Mutations in a nanobody directed at a T9SS C-terminal target domain-containing protein

The target was a bacterial T9SS C-terminal target domain-containing protein.

Target sequence, possibly a single domain: MLSVKPISENIPNEFQLYQNYPNPFNPSTEIKFSIPNDVHVNIRIYNLTGEEVLTLLDEDKTTGYYSIIFEGSNFASGVYFYKLEAGSFSDVKKMVLIK

Starting nanobody sequence: QVQLVESGGGLVQAGGSLRLSCAASGFTSSKFLAAWYRQAPGKEREWVAAIVIDDGLTKYADSVKGRFTISRDNAKNTVYLQMNSLKPEDTAVYYCYVLASNKYWGQGTQVTVSA

The predicted pose of the binder on its target:
Amino acid sequence: MLSVKPISENIPNEFQLYQNYPNPFNPSTEIKFSIPNDVHVNIRIYNLTGEEVLTLLDEDKTTGYYSIIFEGSNFASGVYFYKLEAGSFSDVKKMVLIK
Amino acid sequence: QVQLVESGGGLVQAGGSLRLSCAASGFTSSKFLAAWYRQAPGKEREWVAAIVIDDGLTKYADSVKGRFTISRDNAKNTVYLQMNSLKPEDTAVYYCYVLASNKYWGQGTQVTVSA
Repeated sequence: MLSVKPISENIPNEFQLYQNYPNPFNPSTEIKFSIPNDVHVNIRIYNLTGEEVLTLLDEDKTTGYYSIIFEGSNFASGVYFYKLEAGSFSDVKKMVLIK
Repeated sequence: QVQLVESGGGLVQAGGSLRLSCAASGFTSSKFLAAWYRQAPGKEREWVAAIVIDDGLTKYADSVKGRFTISRDNAKNTVYLQMNSLKPEDTAVYYCYVLASNKYWGQGTQVTVSA
């Protein structure tokens, strides 16, 4: 799912990548992040071999809190990583798909 | 500047063992996944083994299960590949891979297994 929605009207004061919820998940999970200034953002999904298996988000974002759904229906159960890149900020979290 | 330096490769007879090391330096952010890949002459690079840095979860390619063990020493920023019961088909350049803020690759170390 590639839909991205602002969570709040409040202005975040830092970049943040949040732990997905639910986790473990079946088959979808919500990934939240915050953007304190306008920047190009991407979120990429990696499998346990370290290969990118999906670009979930790759677009310009304004200041705000955001949420995006990762749909795991077409992926095997297992450990995945999601990486947020936003300007010079980068962070990675681990998530577990159990179908 | 980030560096991954592999060592421990060499020539060994079939049935023998080698231990590869991958020393990581220059990382300013967390490392999340380390892996070994290999590439034999005329073949595509293939994944061999991976380890999740924070909890030690491992996964192996079917061709090496039971013979190879990936491990890490987080205090030394080093990842290892213990290769036992080596076969001629294990001959390849072995590359260290780390997923952190970016994807990082080492320069490779040659492993040659003679019959």

All structures and effects on binding were computed by a predictive model, and none was measured.

Trial 1. With A35D+K59T+N102R (numbered sequentially along the chain), the modelled interface deteriorated sharply, and the starting nanobody remained the working design. Binder Lys59 had rested against target Leu48, while binder Ala35 had grazed target Thr49, and binder Asn102 target Lys83 and Glu85. The variant could not be placed reliably on the target. A carboxylate at position 35 may have been costly to bury, but the three effects could not be separated.

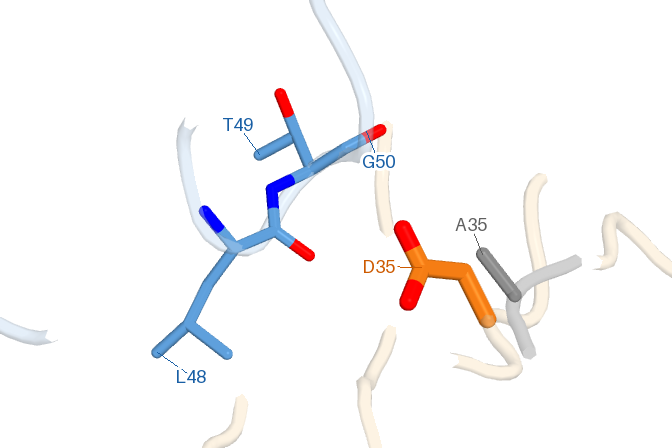
A35D near target Leu48, Thr49 and Gly50, with the old side chain in gray, the new one in orange and target residues in blue. Each close-up shows one of several predicted models, with close polar atoms joined by dashes; the discussion ignores those that don't recur across predictions.

Trial 2. F32I, in CDR1, left the score about level and was not kept. Isoleucine lay against target Phe81 and Val92, as phenylalanine had. This hydrophobic patch apparently did not require an aromatic partner at position 32.

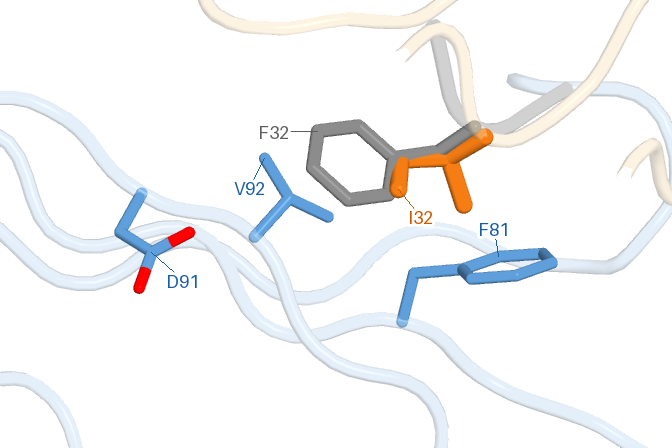
F32I with target Phe81, Asp91 and Val92.

Trial 3. F32D+L33R+D55Y was far inferior by the score and was discarded. Binder Phe32 and Leu33 had together covered target Leu48, Phe81 and Val92, and binder Asp55 had formed a salt bridge with target Lys94. No dependable binding arrangement emerged for the variant. Placing charges against a nonpolar surface was a plausible cause, although the salt bridge was removed at the same time.

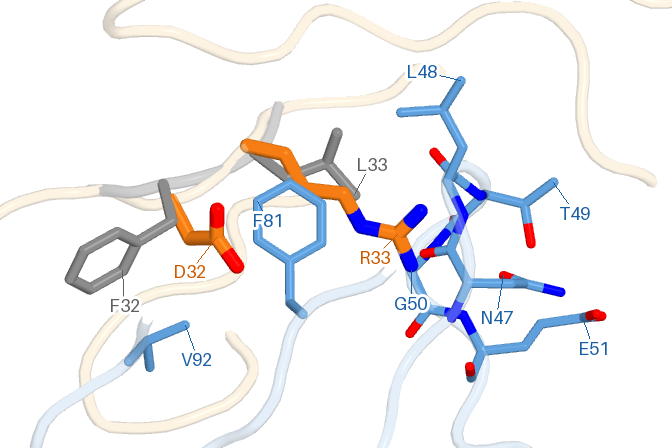
L33R and F32D, laid onto the earlier design's pose, with target Asn47 through Glu51, Phe81 and Val92.

Trial 4. The CDR2 mutation L57F made the modelled interface deteriorate, so leucine stayed. Leu57 had only brushed target Val79, whereas the phenylalanine lay against target Leu48. The new hydrophobic contact looked reasonable and did not explain the loss.

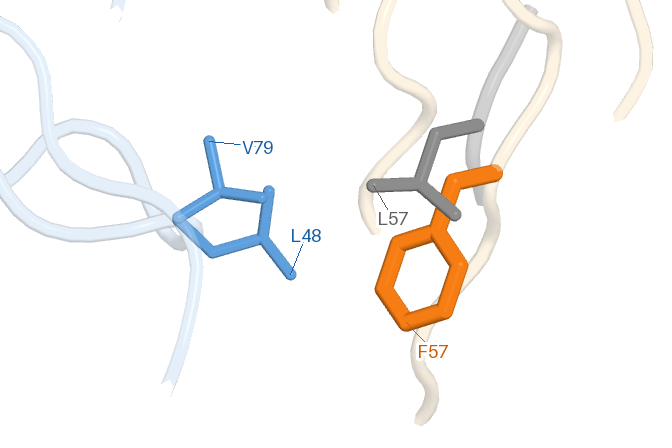
L57F with target Leu48 and Val79.

Trial 5. D54E made no appreciable difference to the score and was not adopted. Glutamate preserved the salt bridge from CDR2 to target Lys94, suggesting that the flexible lysine could meet a carboxylate on either length of side chain.

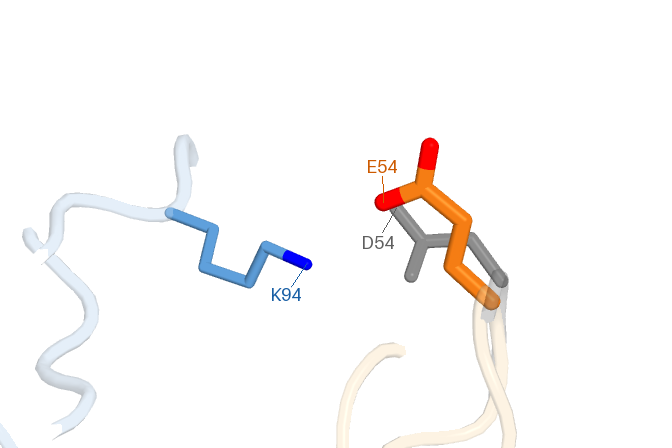
D54E with target Lys94.

Trial 6. A100L, in CDR3, proved far inferior by the score and was rejected. The alanine had made marginal contact with target Lys83 and Val92; with leucine, the nanobody's placement became uncertain. The larger side chain may have crowded the interface or disturbed the loop, since light contact need not mean spare room.

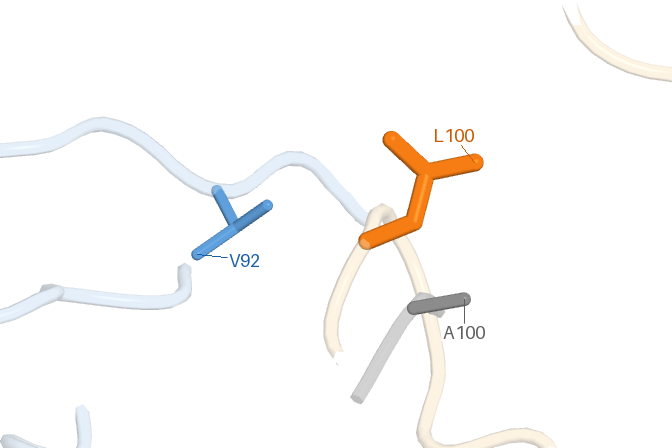
A100L with target Val92.

Trial 7. Under K31I+F32L+N102R the modelled interface deteriorated, and the working design stood. Binder Lys31 had lacked a stable partner, Phe32 had covered target Phe81 and Val92, and binder Asn102 had skimmed target Lys83 and Glu85. The variant gave no trustworthy complex. As in trial 1, arginine near target Lys83 might have caused repulsion, but N102R was never tested alone.

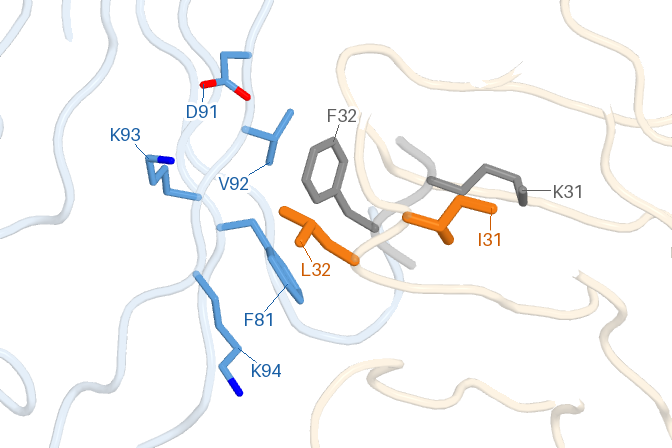
F32L and K31I with target Phe81, Asp91, Val92, Lys93 and Lys94.

Trial 8. L57P was inferior by the score and was dropped. The leucine's light touch on target Val79 gave way to no consistent contact. Because phenylalanine had also fared worse here, leucine may have mattered more to the shape of CDR2 than to direct recognition.

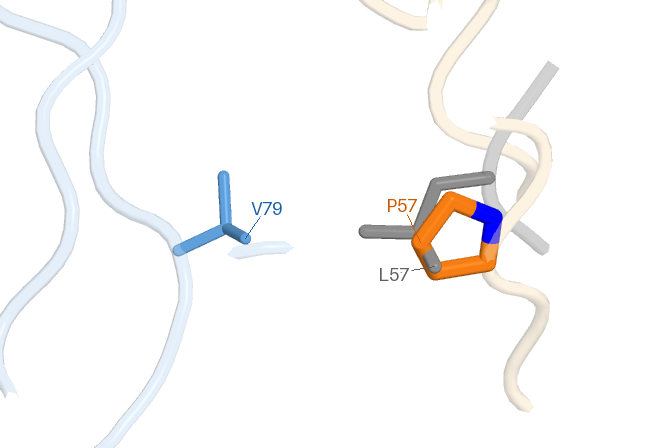
L57P with target Val79.

Trial 9. F32I+V52I+K59Q brought a severe deterioration of the modelled interface and was set aside. The original binder residues had contacted target Phe81 and Val92, Phe81, and Leu48, respectively, but the variant could not be positioned with confidence. F32I had been neutral alone, so suspicion fell on the added bulk at position 52, the loss of Lys59, or the combination.

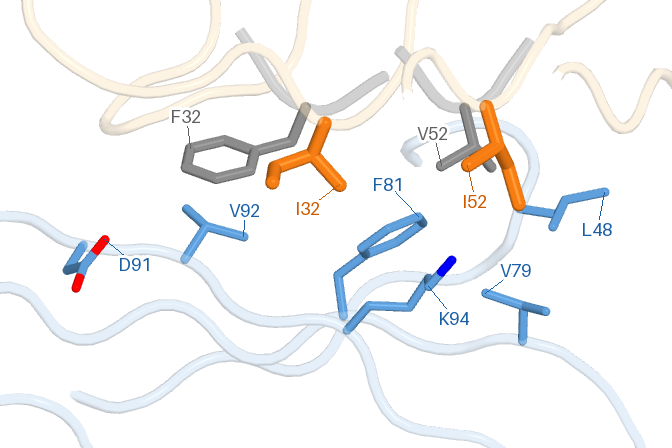
V52I and F32I with target Leu48, Val79, Phe81, Asp91, Val92 and Lys94.

Trial 10. F32S was superior by the score and entered the working design. Although much smaller and more polar than phenylalanine, serine still met target Phe81 and Val92. The unchanged partners left the gain unexplained. One possibility was that a small residue let CDR1 settle more comfortably than either phenylalanine or isoleucine did.

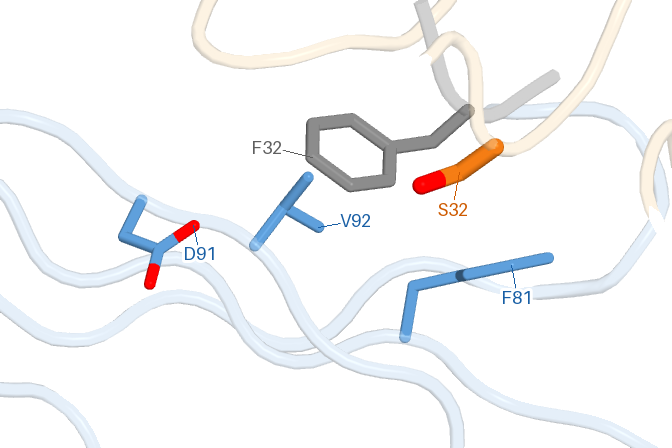
F32S with target Phe81, Asp91 and Val92.

Trial 11. The modelled interface improved with A50S, which was carried forward. Alanine at this CDR2 position had scarcely reached target Leu48, whereas serine formed a hydrogen bond to its backbone. Binder Leu99 also gained contact with target Val92. The hydroxyl probably helped by satisfying a main-chain polar group in the target loop while adding little volume.

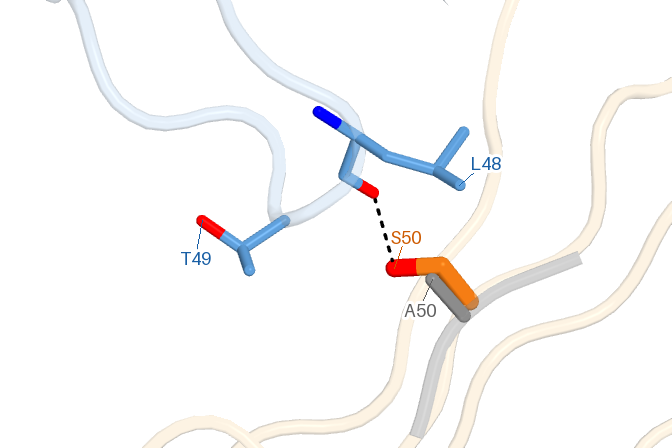
A50S with target Leu48 and Thr49.

Trial 12. S30P scored about the same as the working design and was not retained. Neither residue held a lasting contact with the target, and this part of CDR1 seemed to tolerate proline's restricted backbone.

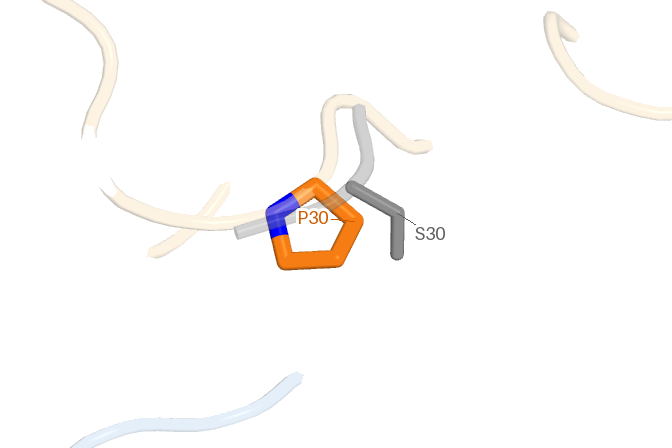
S30P, with no target residue close enough to be drawn.

Trial 13. After D55M the score was essentially unchanged, and aspartate stayed. The salt bridge to target Lys94 was replaced by methionine packing against the same residue, which binder Val52 now also contacted. Lysine has a hydrocarbon stem beneath its charged tip, and nonpolar contact there may have offset the lost ion pair.

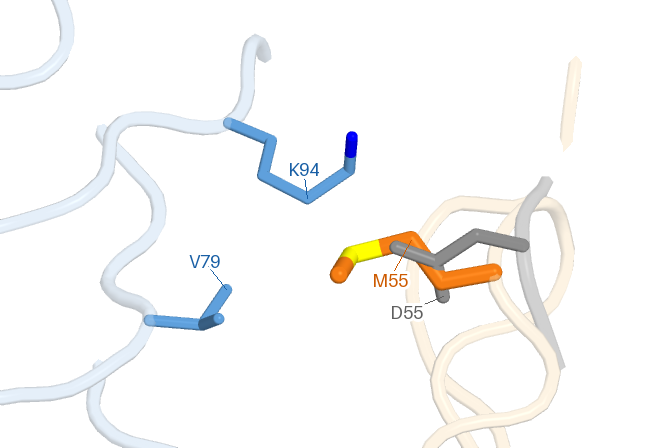
D55M with target Val79 and Lys94.

Trial 14. K31I+D55M+Y97L was superior by the score, and all three mutations joined the working design. Position 31 still had no regular partner. Met55 exchanged the salt bridge for packing against target Val79 and Lys94. Tyr97 had lain against target Gly50 and hydrogen-bonded to its backbone, whereas Leu97 only grazed it.
Elsewhere, binder Val52 reached target Lys94, binder Ser101 made a main-chain hydrogen bond with the backbone of target Asp91, and binder Asn102 hydrogen-bonded to target Lys83. Binder Leu99, Ser101 and Lys103 lost packing against target Val92, Ser90 and Tyr46, respectively. CDR3 appeared to have resettled along the target strands. D55M alone had been neutral, and no single mutation could be credited.

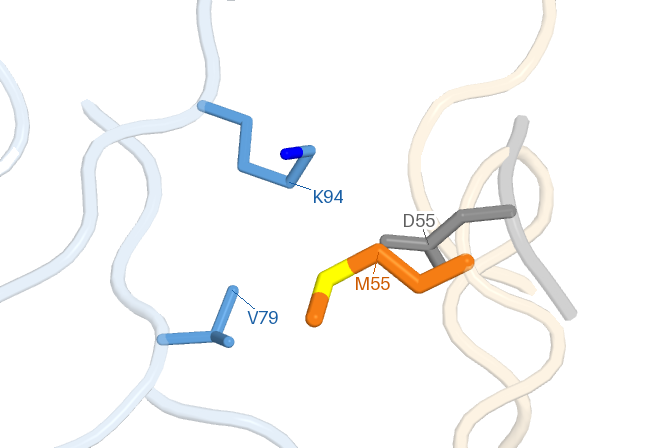
D55M in the triple variant, with target Val79 and Lys94.

Trial 15. With L33H the modelled interface deteriorated, and leucine was retained. Leu33 had spanned target Leu48 and Phe81. Histidine kept the Phe81 contact but traded packing against Leu48 for a hydrogen bond to its backbone. Binder Ser50 gained packing against target Leu48, while binder Ser32 and Val52 lost theirs against target Phe81. The new bond apparently did not repay the poorer coverage of this hydrophobic patch.

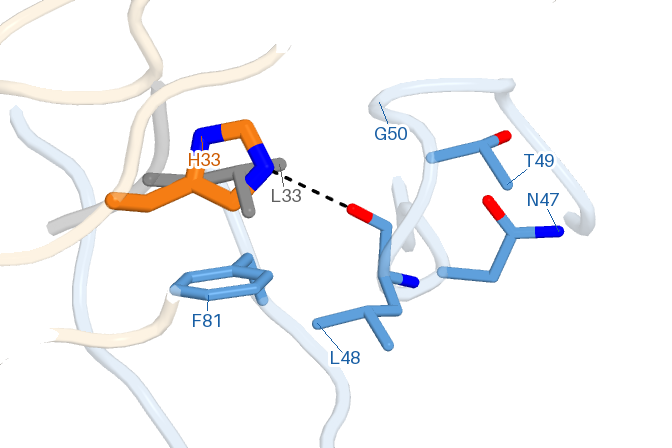
L33H with target Asn47, Leu48, Thr49, Gly50 and Phe81.

Trial 16. S32A was neither superior nor inferior by the score, and serine remained. Both residues contacted target Phe81. Their equivalence suggested that the benefit in trial 10 had come from small size rather than from the hydroxyl.

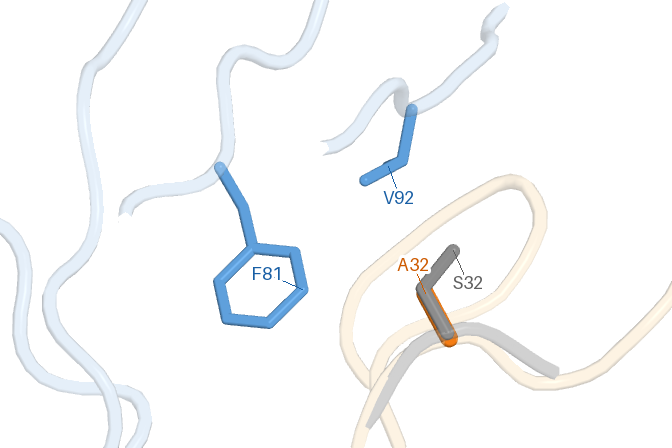
S32A with target Phe81 and Val92.

Trial 17. The score held steady with K103R, which was not taken up. Arginine kept the lysine's hydrogen bond to the backbone of target Gly50 and added contact with target Tyr46, while binder Leu97 settled against target Gly50. Either long, basic side chain seemed adequate, and the extra packing brought no evident advantage.

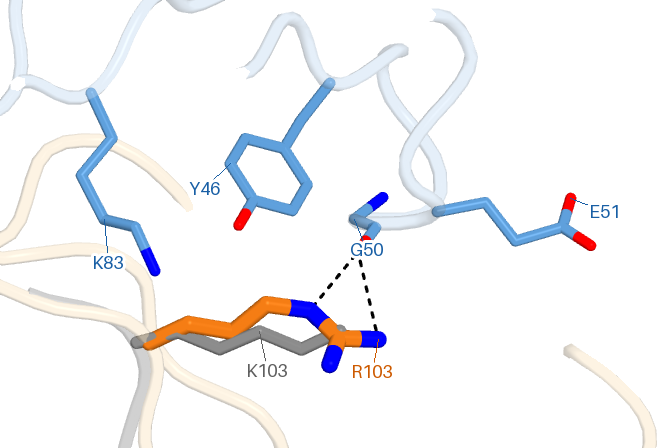
K103R with target Tyr46, Gly50, Glu51 and Lys83.

Trial 18. S101N left the modelled interface about as good as before and was not kept. The binder's main chain still bonded to target Ser90 and Asp91, and asparagine added a side-chain hydrogen bond to Ser90. Recognition here probably depended mostly on the backbone, with the added bond perhaps only replacing one to water.

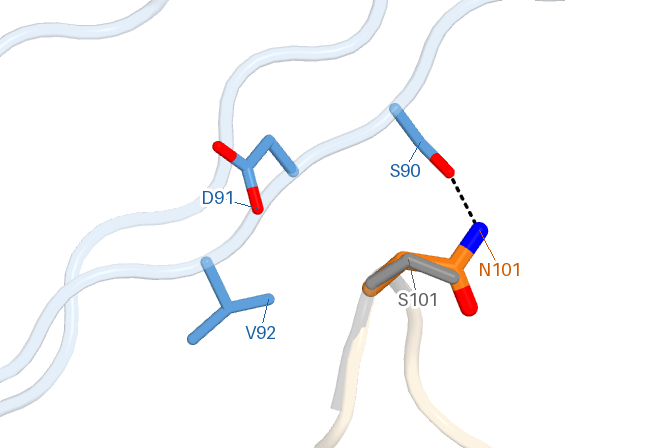
S101N with target Ser90, Asp91 and Val92.

Trial 19. L33R was far inferior by the score and was rejected. Leucine had sat against target Leu48 and Phe81, but with arginine no credible complex was predicted. Together with the histidine result, this pointed to a need for a nonpolar side chain. It also suggested that L33R could have sufficed for the loss in trial 3, although the surrounding sequence differed.

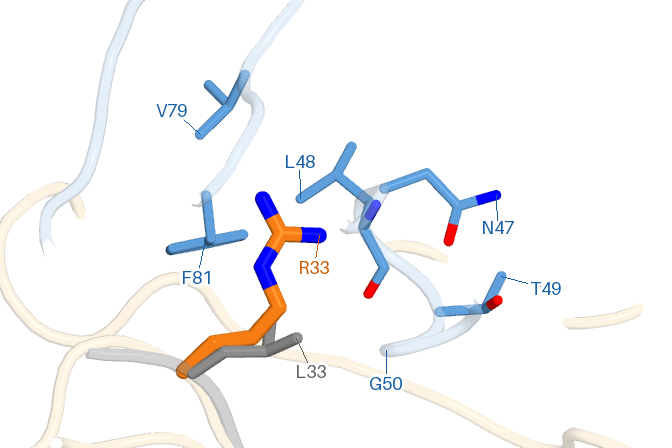
L33R, laid onto the earlier design's pose, with target Asn47 through Gly50, Val79 and Phe81.

The best design was the one from trial 14, carrying K31I+F32S+A50S+D55M+Y97L. It was far superior to the starting nanobody by the score, and its interface was predicted with confidence.

Final sequence: QVQLVESGGGLVQAGGSLRLSCAASGFTSSISLAAWYRQAPGKEREWVASIVIDMGLTKYADSVKGRFTISRDNAKNTVYLQMNSLKPEDTAVYYCLVLASNKYWGQGTQVTVSA

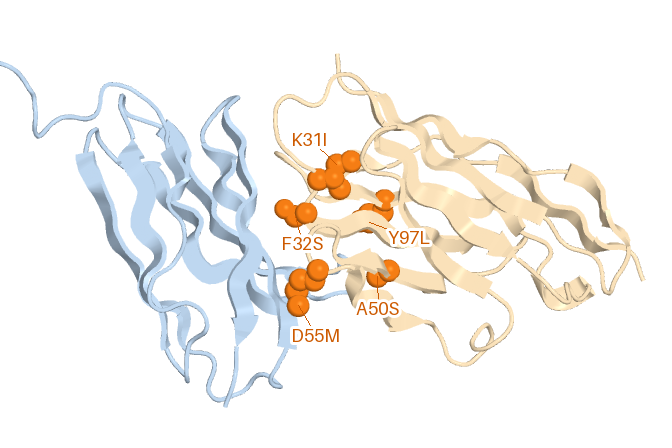
The final complex, with the target in pale blue, the binder in pale orange and side chains that differ from the start as orange spheres.

The predictions favored a binder that covered target Leu48 and Phe81 with aliphatic side chains. Binder Leu33 met both, Val52 bridged target Val79, Phe81 and Lys94, and binder Leu99 spanned target Tyr46 and Phe81. Beside them, position 32 did best when small, as serine or alanine. Target Lys94 was served by an acidic residue at binder position 54, with methionine or aspartate acceptable at 55.

Around this core, the favored design made hydrogen bonds, many to the target's backbone. Binder Ser50, Tyr37 and Lys103 engaged the main chain of target Leu48, Thr49 and Gly50, respectively, while binder Trp47 lay against target Thr49. The backbone of binder Ser101 bonded to target Ser90 and Asp91, and binder Asn102 bonded to target Lys83, Glu85 and Ser90.

The predictions disfavored histidine or arginine at binder position 33, leucine in place of Ala100, and phenylalanine or proline in place of Leu57. Combinations that replaced binder Lys59 or introduced Arg102 also fared poorly, though neither change was isolated. Added contacts alone were an unreliable guide: the predictions favored a new polar bond where a small side chain could supply it and leave the hydrophobic core intact.